The target is bacterial dihydrofolate reductase: MIGLVWAQASNGVIGRDGTLPWHLPEDLKHFRTLTAGTTVLMGRRTWESLPPRFRPLPGRRNLVLSRSQQEGVETFPDLRQALAVASGDVWVIGGAAVYQAALPFADRIVVTEIREAFEGDTRAPELRRPPDSVGDWQESSTGLHYRFLNWDGHSAEKAP

The starting design is a 75-residue minibinder: MEEEEGFTLAEMLANRLFALVLMEALDNYLAGRDPSFVEEFLKSLSPEEKEEIKEFIRYYYPDSDDVKRLLELLN

This is the structural model for those sequences.
């Protein structure tokens, strides 16, 4: 199974290379649960956004897309090569270019939608159909409002 | 992390992946596993950074005896 997972503001902002303009503990816990024990796939900038001591992500097989070899991690020049060696569940965790490239392969897309709008320079990929499931709006301990959206079985990007 | 050397700890705590690794390490520490990562990281912090981590811990973790002991490492 190949899945994409991100959080976005109502205006489509997903942040900037690993930094988010919000704090949402419920999303972090959801993300941890979803990806635990799986393979995670990320771009070089996302990998490099972490201090060396904070990488690789523990309890997960880490795959990085980069044309140059990255020390201490499995590195692939493109998405197809990374997917060819992955087994079990794979979660694409960013950044924006990698989400866009992975859409044609997605079996599942999981999105945390934040009702509030934020300024940012990185946006979610455009999805062509509505989600298959829409959770109820919930209020975070931070005062933000969020809900979980899910696309399954049919890539939201696959156009006829 | 050369491109992120200008980020403060507060900004890094908003990094979803950084926060994930920190929470995994804190969970391990609270369960009695792999304490050295947490102890070494916390000892490297300035007083201001220690206050930022205390706020993160209080925000994400329940008030328990184990969490109180963890907060003592930041004093």
């Amino acid at each position: 199974m190949i899945g994409l997972v991100w959080a976005q503001a109502s205006n489509g902002v997903i942040g900037r290379d690993g930094t988010l303009p919000w704090h949402l503990p419920e999303d972090l816990k959801h993300f941890r649960t979803l990806t635990a024990g799986t393979t995670v796939l990320m771009g070089r900038r996302t990998w490099e956004s972490l201090p060396p001591r904070f990488r690789p992500l523990p309890g997960r097989r880490n795959l990085v897309l980069s044309r140059s070899q990255q020390e201490g991690v499995e590195t692939f020049p493109d998405l197809r090569q990374a997917l060819a060696v992955a087994s079990g569940d794979v979660w694409v965790i960013g950044g924006a270019a990698v989400y866009q490239a992975a859409l044609p392969f997605a079996d599942r897309i999981v999105v945390t939608e934040i009702r509030e709008a934020f300024e940012g320079d990185t946006r979610a990929p455009e999805l062509r159909r509505p989600p298959d499931s829409v959770g109820d709006w919930q209020e975070s301990s931070t005062g933000l409002h969020y809900r979980f959206l899910n696309w399954d079985g049919h890539s939201a990007e696959k156009a006829p | 992390m050369e491109e992120e050397e200008g980020f403060t700890l507060a900004e890094m705590l908003a990094n979803r992946l950084f926060a994930l690794v920190l929470m995994e390490a804190l969970d391990n520490y609270l369960a009695g596993r792999d304490p050295s990562f947490v102890e070494e990281f916390l000892k490297s912090l300035s007083p201001e950074e220690k206050e930022e981590i205390k706020e993160f811990i209080r925000y994400y973790y329940p008030d328990s005896d184990d969490v109180k002991r963890l907060l003592e490492l930041l004093n």

The site is a cleft lined by target Phe31, Leu50, Leu57 and Ile93, with acidic Asp27 alongside. Target Pro51 and Phe54 offer a neighbouring nonpolar surface, and Arg32 and Arg60 a basic patch. The binder lays its second helix across this site, placing Leu17 in the hydrophobic lining and pairing Arg16 with target Asp27. All structures and binding effects described here are computed, and none is measured.

## Mutant 1: E4Y

The substitution E4Y improves predicted binding. Glu4, in the binder's N-terminal loop, has no stable contact with the target, whereas tyrosine rests against target Pro51, which binder Met12 no longer touches. An aromatic face suits a proline ring, and this probably explains the gain. The mutant becomes the running best.

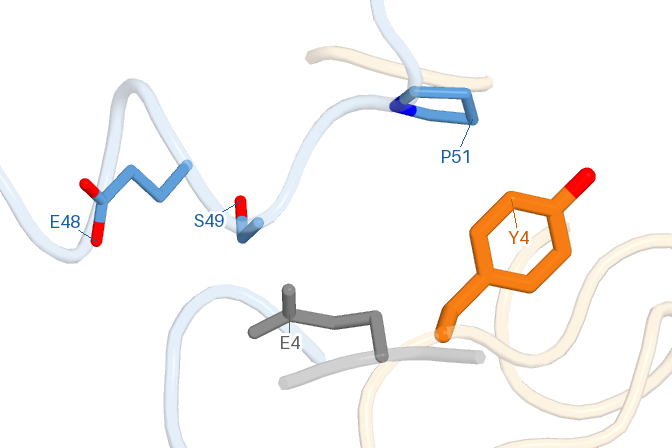
E4Y, with the old side chain in gray, the new one in orange, and target Glu48, Ser49 and Pro51 in blue. Each close-up shows one of several predicted models, with close polar atoms joined by dashes; the discussion ignores those that don't recur across predictions.

## Mutant 2: L17K

With L17K, predicted binding is greatly reduced. Binder Leu17 nestles among target Phe31, Leu50, Leu57 and Ile93, but the lysine mutant cannot be placed reliably. The likely cause is the cost of burying a charge among nonpolar side chains.

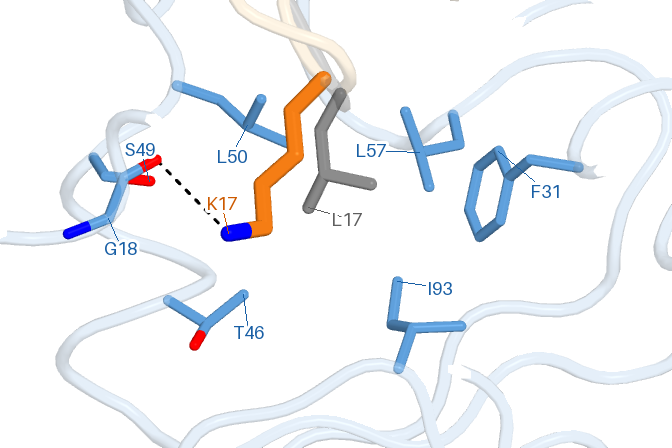
L17K among target Phe31, Leu50, Leu57 and Ile93.

## Mutant 3: F41Y

F41Y leaves predicted binding essentially unchanged. Either ring, projecting from the binder's third helix, lies against target Arg53 and Phe54. Elsewhere, binder Tyr4 gains hydrogen bonds to the backbone of target Glu48 and Leu50, while binder Asn15 loses its packing against target Gly18. The running best keeps Phe41.

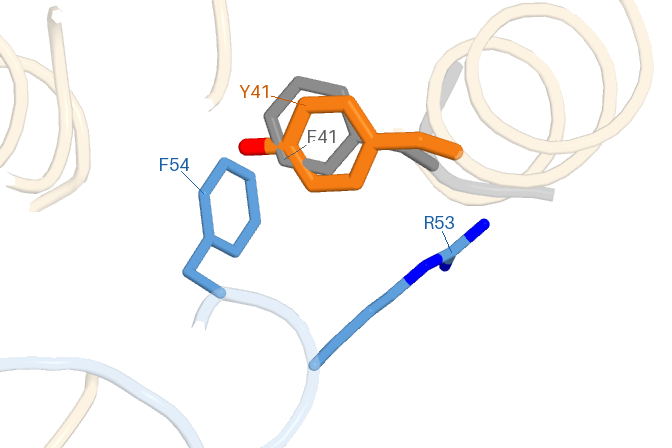
F41Y beside target Arg53 and Phe54.

## Mutant 4: L20P

The modelled interface deteriorates sharply with L20P. Binder Leu20 contacts target Phe31, Arg32 and Arg60, and with proline no dependable binding arrangement emerges. Proline lacks the amide hydrogen needed within a helix, so it may distort the second helix as well as remove leucine's packing.

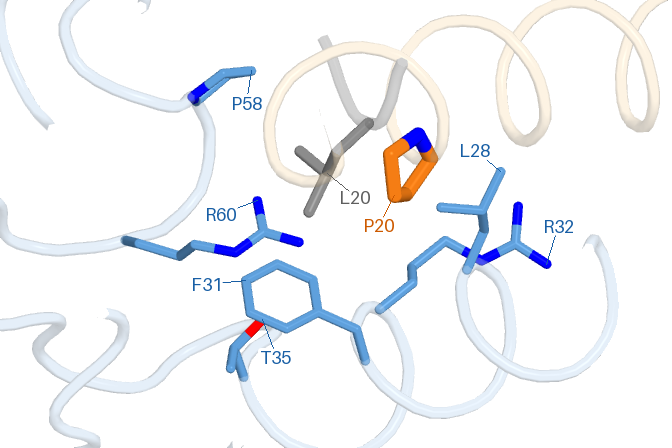
Binder L20P near target Phe31, Arg32 and Arg60.

## Mutant 5: L22F

L22F strongly reduces predicted binding. Leu22, on the binder's second helix, only grazes target Phe54, and phenylalanine finds no lasting partner. Other contacts are actually gained, including binder Met12 with target Pro51, so the contacts do not explain the loss.

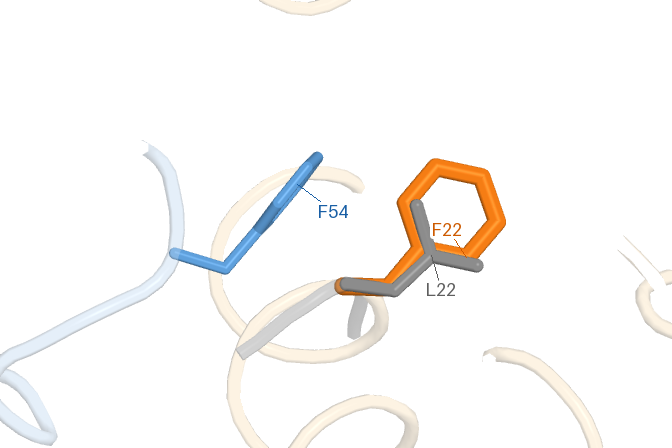
L22F with target Phe54.

## Mutant 6: N15H

Predicted binding is about the same after N15H. In the loop before the binder's second helix, histidine preserves asparagine's hydrogen bonds to target Ser49 and the Gly18 backbone, while its packing shifts from Gly18 to Thr19. Either polar side chain appears adequate, and Asn15 stays.

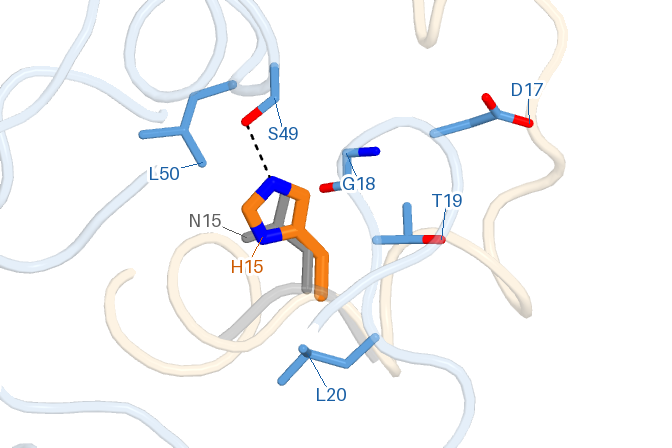
N15H alongside target Gly18, Thr19 and Ser49.

## Mutant 7: F18Y

With F18Y, the modelled interface improves. This ring on the binder's second helix still covers target Pro51 and Phe54. Binder Tyr4 now touches target Ser49 and hydrogen-bonds to the backbone of Glu48 and Leu50, while binder Ala19 leaves target Leu28. A better-seated Tyr4 may contribute, although the same hydrogen bonds brought no net gain with F41Y. F18Y joins E4Y in the running best.

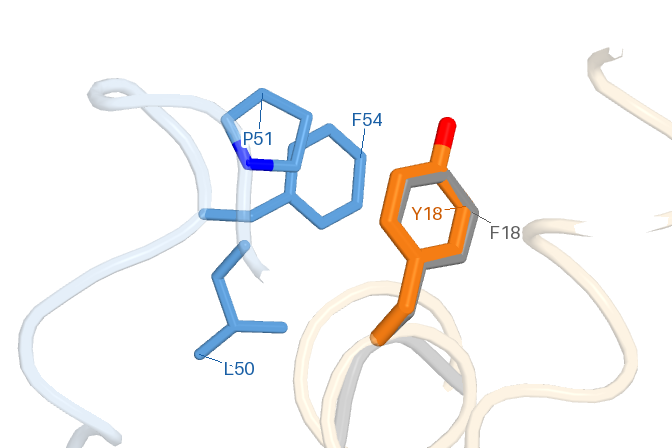
F18Y next to target Leu50, Pro51 and Phe54.

## Mutant 8: Y59I

Y59I makes no appreciable difference to predicted binding. Tyr59, on the binder's fourth helix, meets target Thr142, and isoleucine meets target Pro25 instead. The exchange seems to be an even one and is not carried forward.

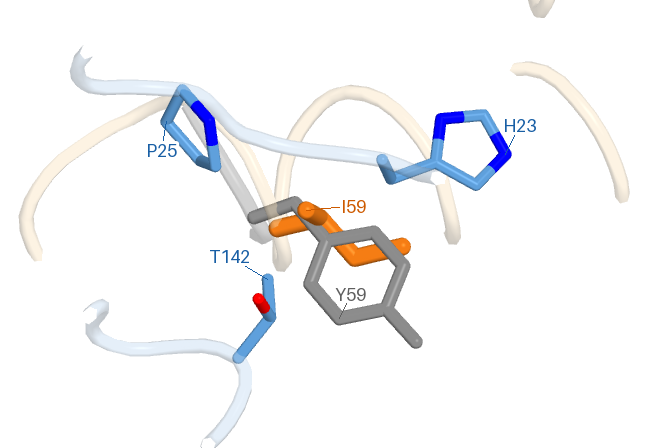
Y59I near target His23, Pro25 and Thr142.

## Mutant 9: M23F

Predicted binding falls steeply with M23F. Met23, on the binder's second helix, spans target Leu28 and Arg32, whereas phenylalanine retains only Arg32. Binder Tyr4 also loses its hydrogen bonds to the target backbone, although binder Tyr18 gains one to target Ser49. A flexible methionine probably follows this surface better than a rigid ring.

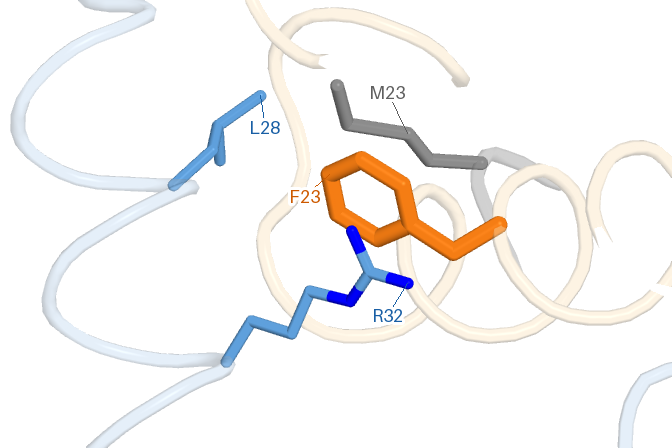
M23F beside target Leu28 and Arg32.

## Mutant 10: L17T

L17T causes a large deterioration of the modelled interface. Binder Leu17 fills the cleft around target Phe31 and Ile93, but with threonine the binder's position becomes uncertain. Shorter and partly polar, threonine presumably leaves space unfilled and brings a hydroxyl into oily surroundings.

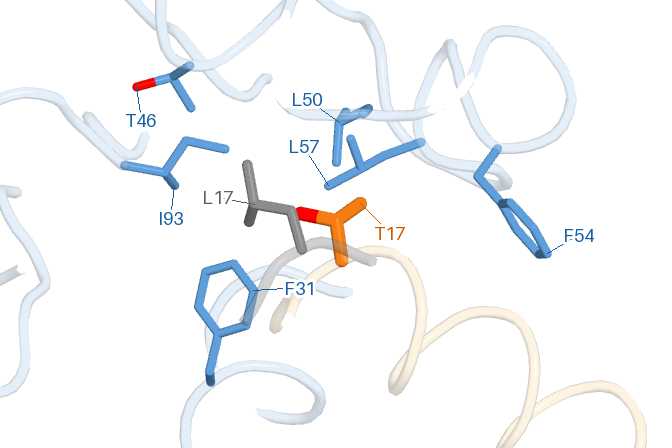
L17T with target Phe31, Leu50, Leu57 and Ile93.

## Mutant 11: L17V

After L17V, predicted binding is much reduced. Leucine's contacts in the cleft again give way to an unreliable model of the complex. Because valine is nonpolar, hydrophobicity alone seems insufficient. Leucine's longer reach, and perhaps its stronger preference for helices, would account for the difference.

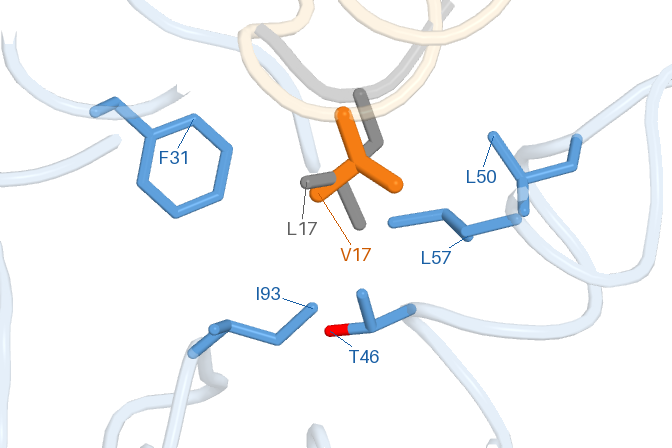
L17V amid target Phe31, Thr46, Leu50, Leu57 and Ile93.

## Mutant 12: K54R

K54R greatly reduces predicted binding. Neither lysine nor arginine at this position on the binder's fourth helix holds a contact with the target. Binder Tyr4 loses its interactions with target Glu48, Ser49 and the Leu50 backbone, but the contacts do not show how so conservative a substitution would cause this.

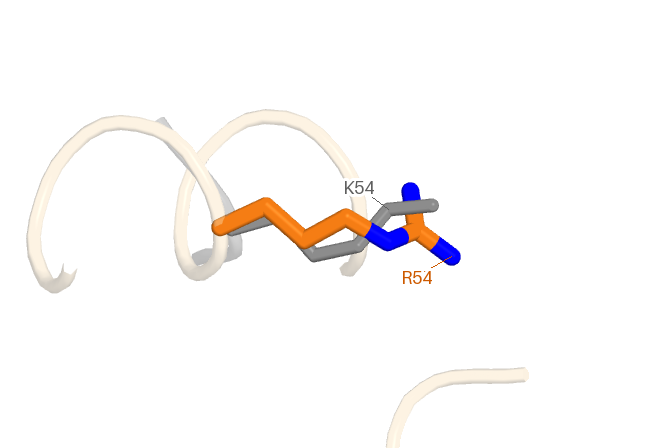
K54R, with no target residue near enough to be drawn.

## Mutant 13: Y59E

The modelled interface is about as favorable with Y59E as without it. Binder Tyr59's packing against target Thr142 gives way to glancing contact with His23, Pro25, Ser141 and Thr142. Together with Y59I, this suggests that the position contributes little. Tyr59 is retained.

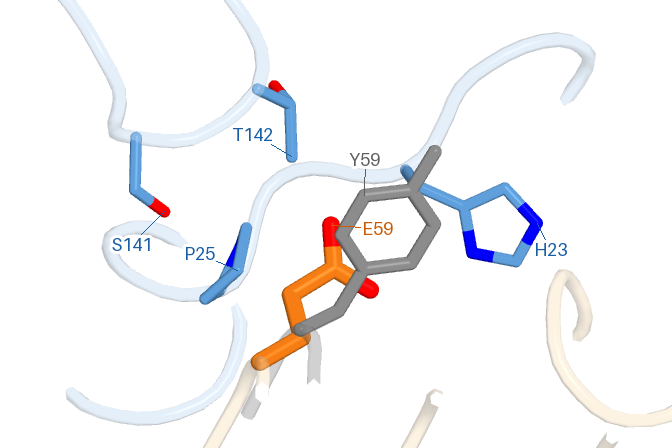
Y59E near target His23, Pro25, Ser141 and Thr142.

## Mutant 14: F7K

With F7K, predicted binding is effectively unchanged. Phe7, in the binder's N-terminal loop, leans on target Thr19, which lysine merely brushes. That contact appears dispensable, but the running best keeps Phe7.

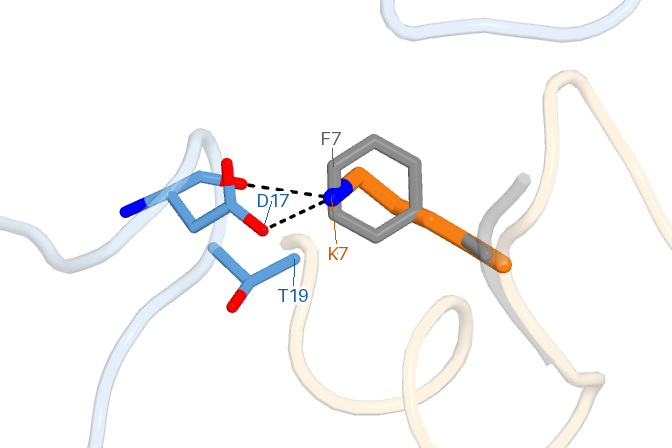
F7K beside target Asp17 and Thr19.

## Mutant 15: V21L

V21L makes the modelled interface deteriorate severely. Val21, on the binder's second helix, fits against target Phe54 and Leu57, while the leucine mutant has no trustworthy placement. The space may be too tight for a longer side chain, even an equally nonpolar one.

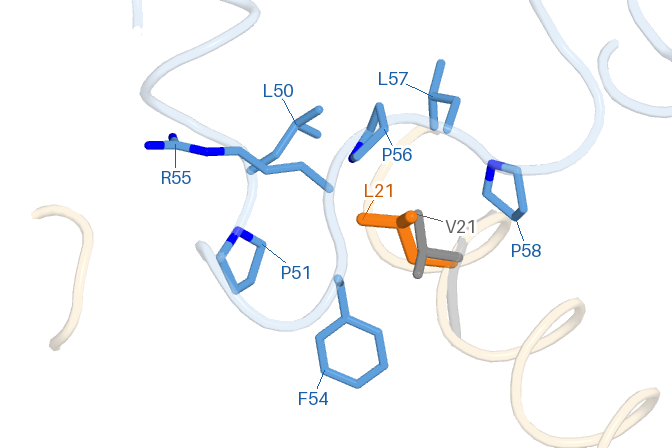
V21L among target Phe54, Leu57 and Pro58.

## Mutant 16: Y18M

Y18M lowers predicted binding by a wide margin. Methionine keeps tyrosine's contacts with target Pro51 and Phe54 and also reaches Leu50, yet binder Tyr4 loses its hydrogen bonds to the target backbone and its contact with Ser49. A flat ring may match this surface better, with tyrosine in particular helping to position Tyr4.

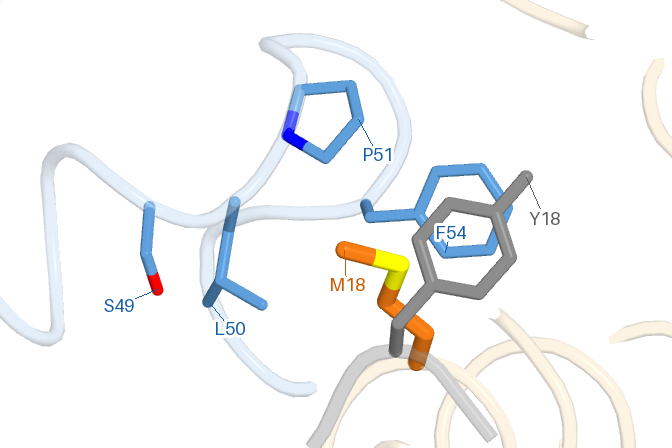
Y18M alongside target Ser49, Leu50, Pro51 and Phe54.

## Mutant 17: E2I

With E2I, predicted binding is sharply reduced. Glu2, in the binder's N-terminal loop, forms a salt bridge with target Arg53. Isoleucine makes no persistent contact, and binder Tyr4 loses touch with target Pro52. The charge pair plausibly tethers the loop to the target.

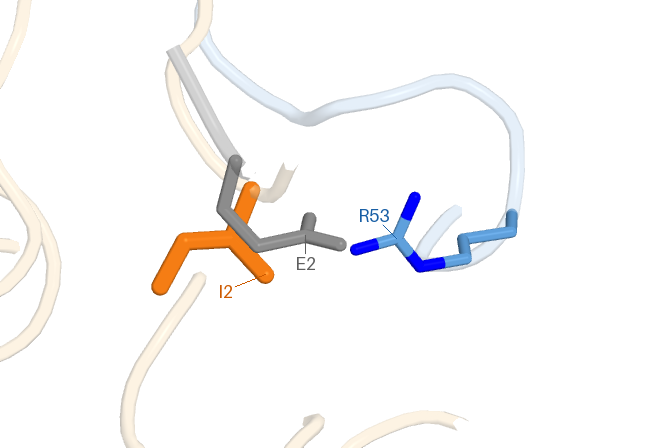
E2I with target Arg53.

## The final design

The best design overall is mutant 7, which carries E4Y and F18Y and has greatly improved predicted binding relative to the start.

Its sequence is: MEEYEGFTLAEMLANRLYALVLMEALDNYLAGRDPSFVEEFLKSLSPEEKEEIKEFIRYYYPDSDDVKRLLELLN

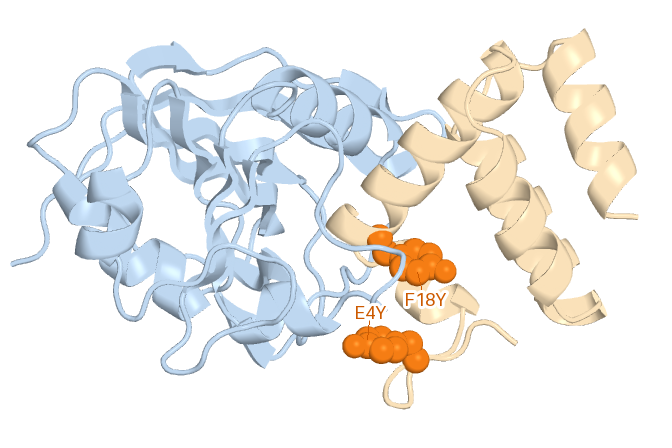
The final complex, with the target in pale blue, the binder in pale orange, and the side chains introduced by E4Y and F18Y as orange spheres.

## What the target wants from a binder

The predictions favor a helix with closely fitted nonpolar side chains: binder Leu17 in the cleft, Leu20 against target Phe31, binder Val21 against target Phe54 and Leu57, and a flexible binder Met23 across target Leu28 and Arg32. Around target Pro51, they favor tyrosines at binder positions 4 and 18, with an acidic residue at position 2 to meet target Arg53. The modelled salt bridges from binder Arg16 to target Asp27, and from binder Glu24 and Asp27 to the basic patch, complement the site's charges, although no mutant tests them.

There is latitude at binder positions 7 and 59, while position 15 accepts asparagine or histidine and position 41 phenylalanine or tyrosine. The predictions disfavor a charged or shorter side chain at 17, proline at 20, added bulk at 21, 22 or 23, and loss of the ring at 18 or the charge at 2. They also disfavor arginine at 54, so even a conservative substitution away from the interface cannot be assumed harmless.